# An antibody Fv against an acidic face of TsaE

The surface that the binder covers on TsaE, a tRNA threonylcarbamoyladenosine biosynthesis protein from Rhodobacterales, is formed by glutamate-rich helices and neighbouring loops. The binder is an antibody Fv, numbered sequentially along each chain.

Target sequence: MKEFILLNQTFETNSINEKEMAELARQIGQIIQFDDTLLLSGEIGAGKSYFCRKLIQSRQLYPEEVPSPTFTLVQTYETNSGEIWHVDLYRLTSAEALIELGLSEAFEEKICLIEWPDLALEIAPENALNLEILITSEQQRKVKFSWTCSNTWNKRIEAISKNFIAK

Starting design: VH: EVQLQQSGPVLVKPGASVKISCKASGYRILGAIIHWVRQSNGKSLEWIGRIILSSGKASYKHNFKDKASLTVDKSSSTAYMELHSLTSEDSAVYYCARKSLRYWGQGTTLTVSS VL: QAVVTQESALTTSPGETVTLTCRSSTGAITDDHNVNWVQEKPDHLFTGLIAGKTYRRPGVPARFSGSLIGDKAALTITGAQTEDEAIYFCALRQGYGRVFGGGTKLTVL

Computed backbone of the complex, before any changes:
């Protein structure tokens, strides 16, 4: 019973502001590794690109602008611990296009941040972390994390959750 | 846990062809890339090729492109390697591996004997 | 074609630190090279330990670490254990494939 409870596969933050969202992105950025994948969902304007920008900038030796990849589909960023692929699938209409982008290889050897991930769900790695950004007010959001790979994410998210739970 | 289950050992004569299977079990693995590697006599490892399970798109080391043919059965998450025109120099243990060489199958011993 | 060179054999003792190296004939191993370290235990038991030069796979003991030392990739075992007796291969990415070293047999006495 106790182990079952400690092996939660979801976590939701309190309502957080923009500064707290940037801090959350920084902390997630500190724990993701070489071949991790984040699948980001939420409505237009929820803050997916903002989250990704802050995460990417937190891992760069020389921080740079991180434009939205909505039209370019893929933007890549070199970091001291590997390459990050920032991907926006909003404009894609077929799963076959994902293979042409090289996403199968990227999932195995890159950090992948995927906005609008529906087309990628069938081929995404089992160790993917799902993030849903929910608008709670004009200036506040909640982030719901979910995952299926317990041995990858349980302890990582537990460590972060302590910083984003009101006492 | 991810497992790669390979077909059993094979004994064939020179000139024959053989088909080796690698069944990937696990959650939602259609995007996986299956690599094929052989270990010859002692400890040499040699990459043969790789295939993407979702598309069946394969790439080969140049000297294996006429020796090996990679295919997939998406419905069973099974990759296949067919080896052609076998000689005694093809006797080796053949492995499939995935997740950038993190997980390996148990190996399939191929013996080509006249 | 690149030739990847490893020590053929190394001997260490339980509790000692040992470093295995991996060198390419075509030049220095840099951050652009994806380097894998793979362990072979008896009866064809292969396991990936390190990817991307430094990334330790989940479940791999913390005593294993990957790094660059000068022009070479390195696998360091800090506090070797008897169960670490195995053959260790490095592999360099080349296109979609890999070029393997000859393997280092590590003996722990």
């Amino acid at each position: 019973m106790k182990e079952f409870i400690l092996l939660n596969q979801t976590f939701e933050t309190n309502s957080i502001n923009e500064k707290e969202m940037a801090e959350l992105a920084r902390q997630i950025g500190q724990i993701i590794q070489f071949d991790d994948t984040l699948l980001l969902s939420g409505e237009i304007g929820a803050g997916k690109s903002y989250f990704c920008r802050k995460l990417i900038q937190s891992r760069q030796l020389y921080p740079e602008e991180v434009p939205s990849p909505t039209f370019t589909l893929v933007q890549t960023y070199e970091t001291n611990s590997g390459e990050i692929w920032h991907v926006d699938l909003y404009r894609l209409t077929s799963a076959e296009a994902l293979i042409e982008l090289g996403l199968s290889e990227a999932f195995e050897e890159k950090i992948c941040l995927i906005e609008w991930p529906d087309l990628a769900l069938e081929i995404a790695p089992e160790n993917a972390l799902n993030l849903e950004i929910l608008i709670t007010s004009e200036q506040q959001r909640k982030v719901k994390f979910s995952w299926t790979c317990s041995n990858t994410w349980n302890k990582r998210i537990e460590a972060i959750s302590k910083n984003f739970i009101a006492k | 846990e991810v497992q790669l289950q390979q077909s059993g050992p094979v004994l064939v004569k020179p000139g024959a062809s053989v088909k080796i299977s690698c069944k990937a079990s696990g959650y939602r693995i259609l995007g996986a890339i299956i690599h094929w590697v052989r270990q010859s006599n002692g400890k040499s490892l040699e990459w043969i090729g790789r295939i993407i399970l979702s598309s069946g798109k394969a790439s080969y080391k140049h000297n294996f492109k006429d020796k090996a043919s990679l295919t997939v059965d998406k419905s069973s998450s099974t990759a296949y390697m067919e080896l052609h025109s076998l000689t005694s120099e093809d006797s080796a243990v053949y492995y499939c591996a995935r997740k950038s060489l993190r997980y390996w199958g148990q190996g399939t011993t191929l013996t080509v004997s006249s | 074609q690149a030739v990847v060179t490893q020590e053929s054999a190394l001997t260490t003792s339980p509790g000692e630190t040992v470093t295995l190296t991996c060198r390419s004939s075509t030049g220095a191993i840099t951050d652009d090279h994806n380097v894998n370290w793979v362990q072979e235990k008896p009866d064809h038991l292969f396991t990936g330990l390190i990817a991307g030069k430094t990334y330790r796979r989940p479940g791999v003991p913390a005593r294993f670490s990957g790094s660059l030392i000068g022009d070479k990739a390195a696998l360091t075992i800090t506090g070797a254990q008897t169960e670490d007796e195995a053959i260790y291969f490095c592999a360099l990415r080349q296109g979609y494939g890999r070029v393997f070293g000859g393997g280092t047999k590590l003996t722990v006495l």

At the outset, the heavy chain lies against the target's helical I99, S104, E105 and E108 and reaches E126 in a loop. The light chain meets the target's E105, E109 and the loop Q33, F34 and D35. Nothing here is measured in a laboratory: every structure and every outcome is a computed prediction. Each design is made from, and compared with, the best so far, called the working design.

## 1. Heavy-chain R28G+L30I

The pair R28G+L30I in CDR-H1 is predicted to bind far worse. Beforehand, heavy-chain R28 only brushes the target's L121, E122 and A124, and L30 grazes E122. The variant cannot be placed reliably, and such faint contacts hardly explain the loss. Removing a positive charge or reshaping the loop might matter, but the two changes cannot be separated.

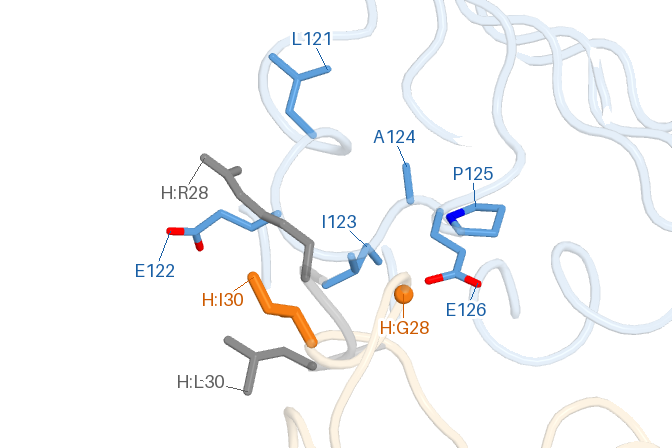
Heavy-chain R28G+L30I, overlaid on the earlier pose beside target residues L121 to E126, with old side chains gray, new ones orange and the target blue. Only one of the repeated predictions is pictured each time, with dashes for its possible hydrogen bonds; a bond that most other predictions lack is treated as absent in the text.

## 2. Heavy-chain S100Y

S100Y in CDR-H3 is expected to reduce affinity sharply. Heavy-chain S100 hydrogen-bonds through its backbone to the target's E108. Tyrosine has the same backbone groups, yet the complex becomes uncertain, which suggests that its ring is too large for this close approach.

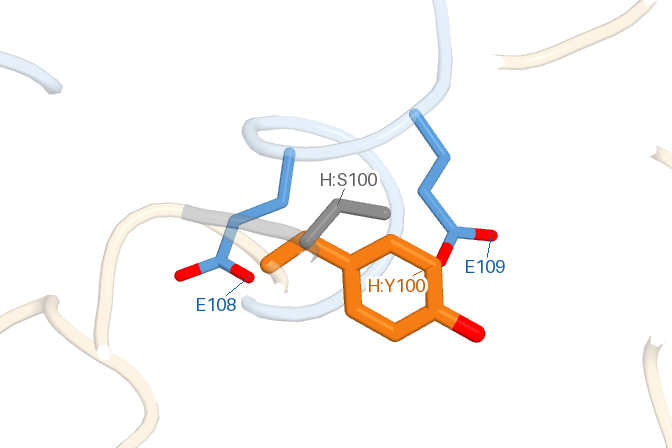
Heavy-chain S100Y, overlaid on the earlier pose near target E108 and E109.

## 3. Light-chain A51S+Y55W

Together, A51S+Y55W are predicted to weaken binding greatly. Light-chain A51, in the framework, rests against the target's F34, while Y55 in CDR-L2 lies against Q33 and F34 and hydrogen-bonds to Q33. No dependable binding mode remains. Serine adds polarity beside a phenyl ring, and tryptophan adds bulk while removing the hydroxyl; either could be responsible.

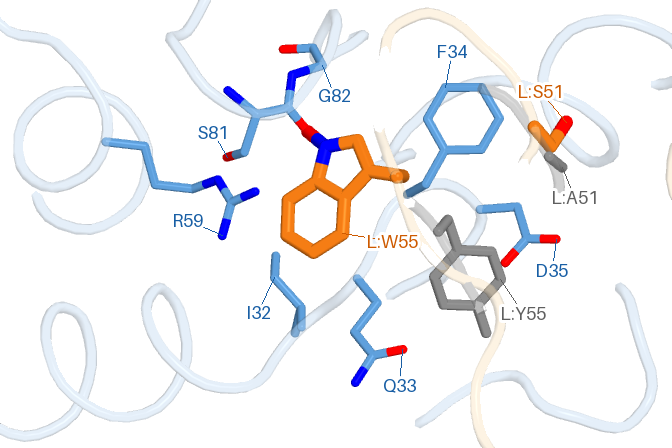
Light-chain A51S+Y55W beside target Q33, F34 and D35.

## 4. Heavy-chain G31L + light-chain N34I

With G31L+N34I, the Fv is predicted to bind much more weakly. Heavy-chain G31 in CDR-H1 skims the target's S104 and I123, and light-chain N34 in CDR-L1 hydrogen-bonds to E109. The variant's position is unresolved. Leucine may crowd the loop and isoleucine cannot replace a polar side-chain bond, but their shares of the loss are unknown.

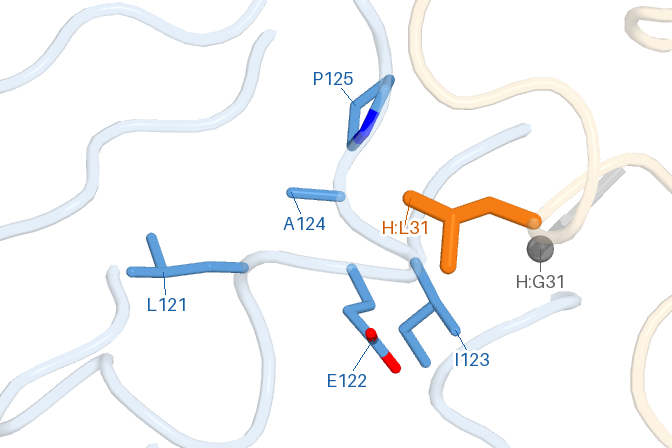
Heavy-chain G31L, overlaid on the earlier pose near target residues L121 to P125.

## 5. Heavy-chain G31H

G31H alone is predicted to be very harmful. The slight contact of heavy-chain G31 with the target's S104 and I123 gives way to a complex that cannot be modelled with confidence. Glycine may be valuable because it takes little room, or because it allows backbone angles that other residues resist.

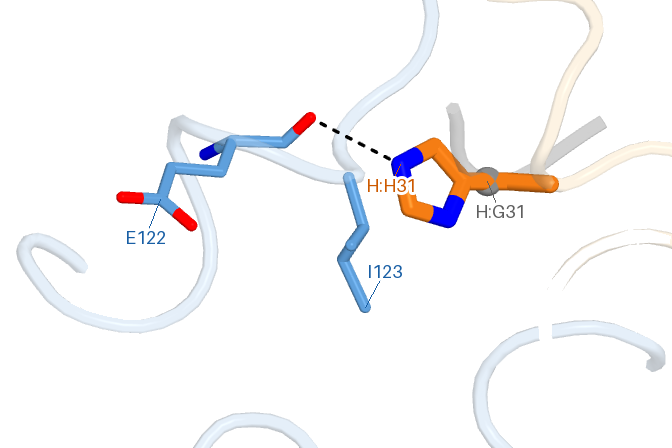
Heavy-chain G31H near target E122 and I123.

## 6. Heavy-chain K99D + light-chain Y55S

Combining K99D+Y55S is expected to reduce affinity severely. Heavy-chain K99 in CDR-H3 hydrogen-bonds to the target's N127, and light-chain Y55 covers Q33 and F34. The variant has no trustworthy placement. Aspartate brings negative charge toward an acidic surface and serine gives up the aromatic ring, so both are plausible causes.

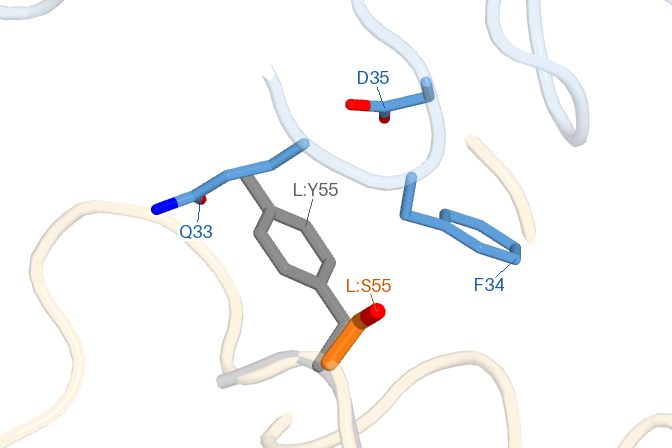
Light-chain Y55S, overlaid on the earlier pose beside target Q33, F34 and D35.

## 7. Heavy-chain G31Y+I33Y

The double change G31Y+I33Y is predicted to bind far worse. Heavy-chain I33, near G31 in CDR-H1, nestles against the target's S104, E105 and E108, with a backbone hydrogen bond to E108. With the tyrosines, the Fv finds no convincing fit. Crowding is a likely reason, though neither ring can be singled out.

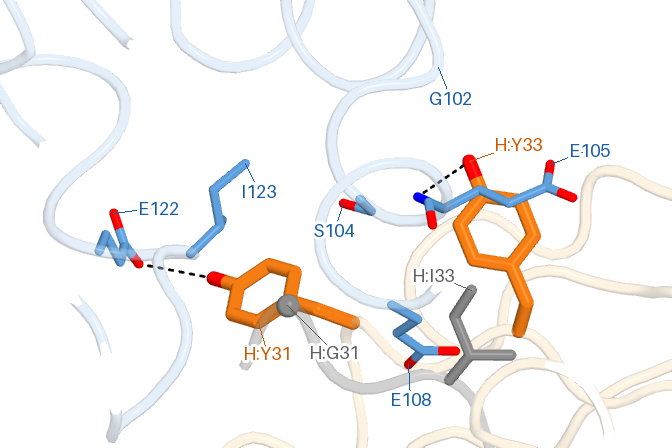
Heavy-chain G31Y+I33Y near target S104, E105, E108, E122 and I123.

## 8. Light-chain R93G+Y96Q

R93G+Y96Q in CDR-L3 is predicted to strengthen binding, and becomes the working design. Light-chain R93 lies against the target's E109 and forms a salt bridge with it, whereas G93 makes no lasting contact. The packing of Y96 against E105 dwindles to a light touch from Q96.

These local losses do not explain the gain. Elsewhere, heavy-chain S100 settles against the target's E109 and heavy-chain R98 gains a salt bridge with E126, while K99 loses its bond to N127. Smaller CDR-L3 side chains may let the heavy chain seat better, although neither change can take the credit alone.

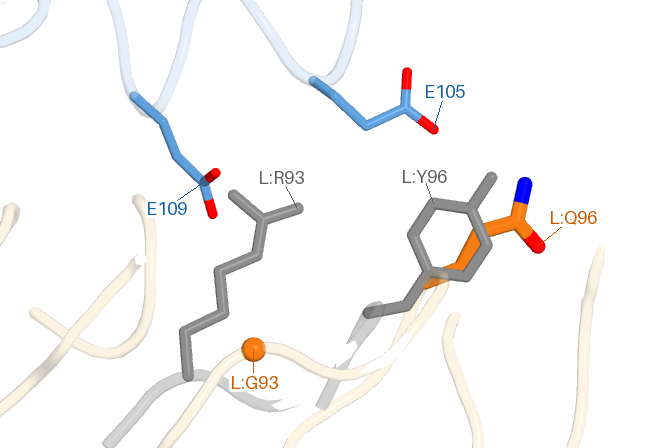
Light-chain R93G+Y96Q near target E105 and E109.

## 9. Heavy-chain Y27N

Added to R93G+Y96Q, Y27N in CDR-H1 is expected to enhance affinity and is carried forward in the working design. Heavy-chain Y27 contacts the target's E126 and T148; asparagine keeps only E126. Neighbouring R28 now lies against E126 and hydrogen-bonds to the backbone of A124, while heavy-chain R98 loses its salt bridge with E126. The smaller residue perhaps lets R28 approach the target loop more closely.

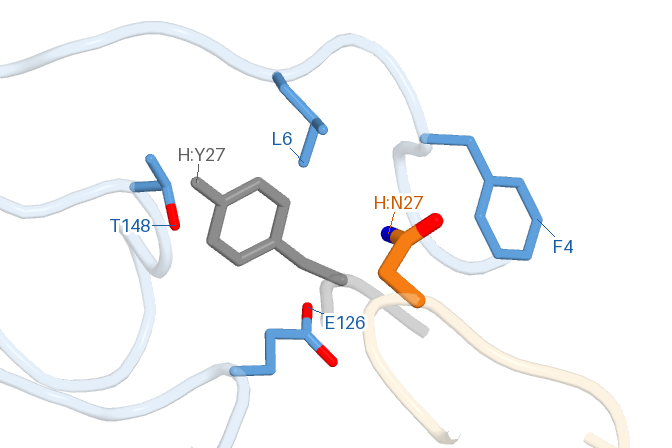
Heavy-chain Y27N near target L6, E126 and T148.

## 10. Light-chain Y55K

Y55K is predicted to weaken binding drastically. In the working design, light-chain Y55 still rests on the target's Q33 and F34, but with lysine the arrangement is indeterminate. A flexible, charged chain is probably a poor substitute for a flat ring here. Together with the tryptophan and serine designs, this suggests a preference for tyrosine's particular shape.

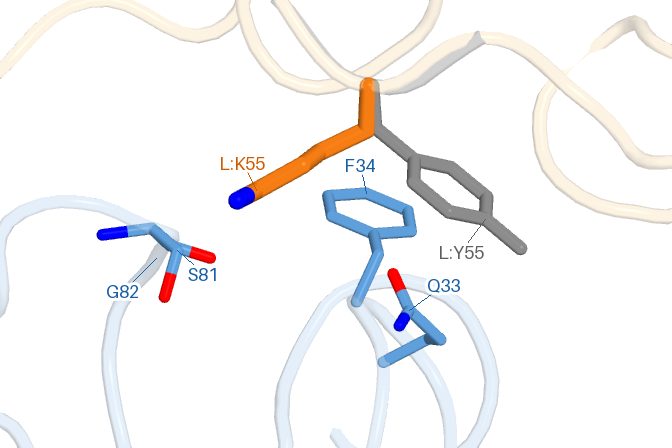
Light-chain Y55K, overlaid on the earlier pose beside target Q33 and F34.

## 11. Heavy-chain G31S+K99R

The Fv carrying G31S+K99R is predicted to bind much more weakly. In the working design, heavy-chain G31 grazes the target's S104, E108 and I123, and K99 forms a salt bridge with D35. No reliable complex emerges for the variant. Arginine preserves the charge, but both changes add bulk, and this design cannot show which matters.

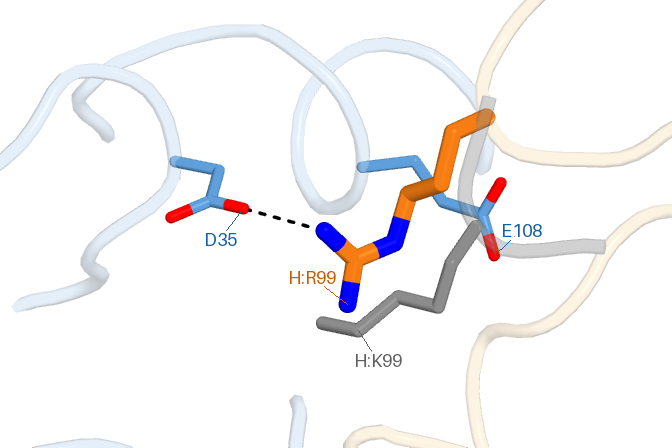
Heavy-chain K99R near target D35 and E108.

## 12. Heavy-chain I33L+K57D

I33L+K57D is predicted to be strongly harmful. Heavy-chain I33 fits against the target's S104, E105 and E108, and K57 in CDR-H2 forms a salt bridge with E100. The variant's orientation is uncertain. Leucine shifts the side-chain branch point and aspartate could repel E100, so shape, charge or both may contribute.

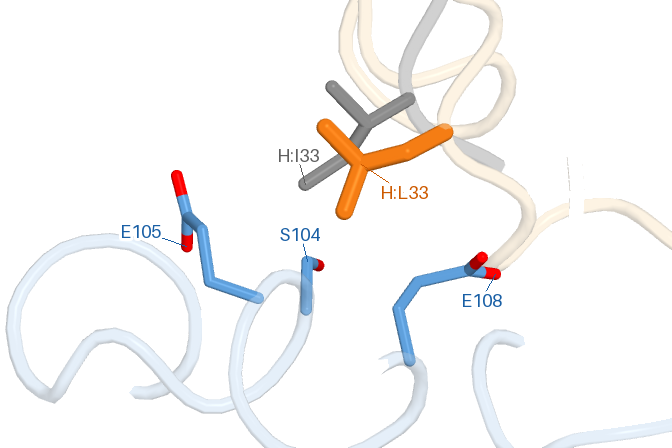
Heavy-chain I33L beside target S104, E105 and E108.

## 13. Heavy-chain G31S

By itself, G31S is expected to reduce affinity greatly. Where heavy-chain G31 makes only glancing contacts, serine presses against the target's I123 and forms a backbone-to-backbone hydrogen bond with it. However, heavy-chain R28 loses its bonds to the backbone of L121 and A124, and S55 leaves I99. Even a small side chain appears to shift the loop at a cost, consistent with every other replacement of G31. This change could account for the loss in design 11, leaving the effect of K99R unknown.

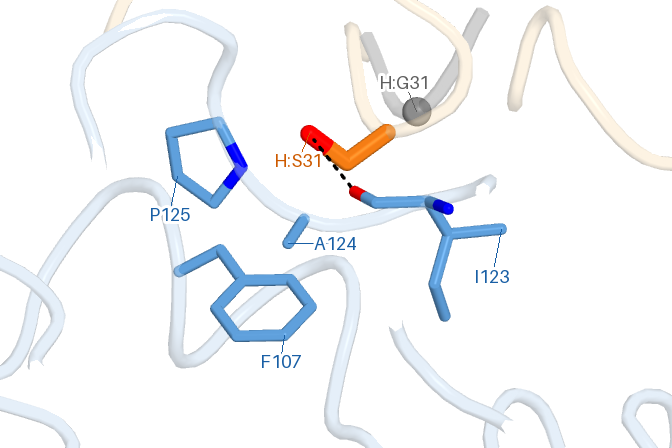
Heavy-chain G31S near target F107, I123, A124 and P125.

## 14. Heavy-chain I33P

I33P is predicted to bind worse. Proline retains the contacts of heavy-chain I33 with the target's S104, E105 and E108, but the backbone hydrogen bond to E108 disappears, probably because proline has no amide hydrogen. Heavy-chain G31 gains a backbone bond to S104, yet N27 loses contact with E126, S55 leaves I99, and S100 loses a hydrogen bond to E109. Filling the same space seems insufficient.

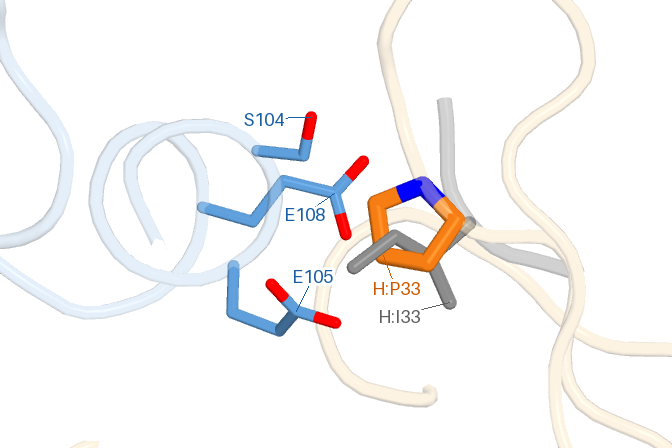
Heavy-chain I33P beside target S104, E105 and E108.

## The final design and what the target favors

The best overall is design 9, combining light-chain R93G+Y96Q with heavy-chain Y27N. It is predicted to bind far more tightly than the start, although its modelled interface is only moderately confident.

Final design: VH: EVQLQQSGPVLVKPGASVKISCKASGNRILGAIIHWVRQSNGKSLEWIGRIILSSGKASYKHNFKDKASLTVDKSSSTAYMELHSLTSEDSAVYYCARKSLRYWGQGTTLTVSS VL: QAVVTQESALTTSPGETVTLTCRSSTGAITDDHNVNWVQEKPDHLFTGLIAGKTYRRPGVPARFSGSLIGDKAALTITGAQTEDEAIYFCALGQGQGRVFGGGTKLTVL

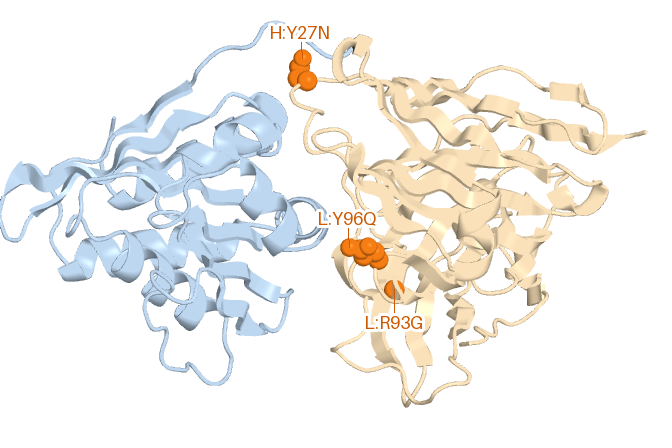
The final complex, with the target pale blue, the binder pale orange and side chains that differ from the start as orange spheres.

The predictions favor a close fit against the target's S104 to E109 stretch: glycine at heavy-chain 31, isoleucine with its backbone hydrogen bond at 33, and a small polar serine at 100. Heavy-chain N27 and R28 engage the target's L121 to E126 segment, while light-chain Y55, supported by A51, supplies a ring against Q33 and F34.

Positive side chains meet the surrounding acids: heavy-chain R50 pairs with E105, K57 with E100 and K99 with D35, and light-chain R57 with D35 and R98 with E109. None is tested alone, and not every salt bridge is needed, since the smaller light-chain G93 and Q96 are favored as a pair.

The predictions argue against any tested side chain at heavy-chain 31, proline at 33, a bulky ring at 100, and lysine at light-chain 55. Acidic replacements for the lysines also look unpromising, though they appear only alongside other changes.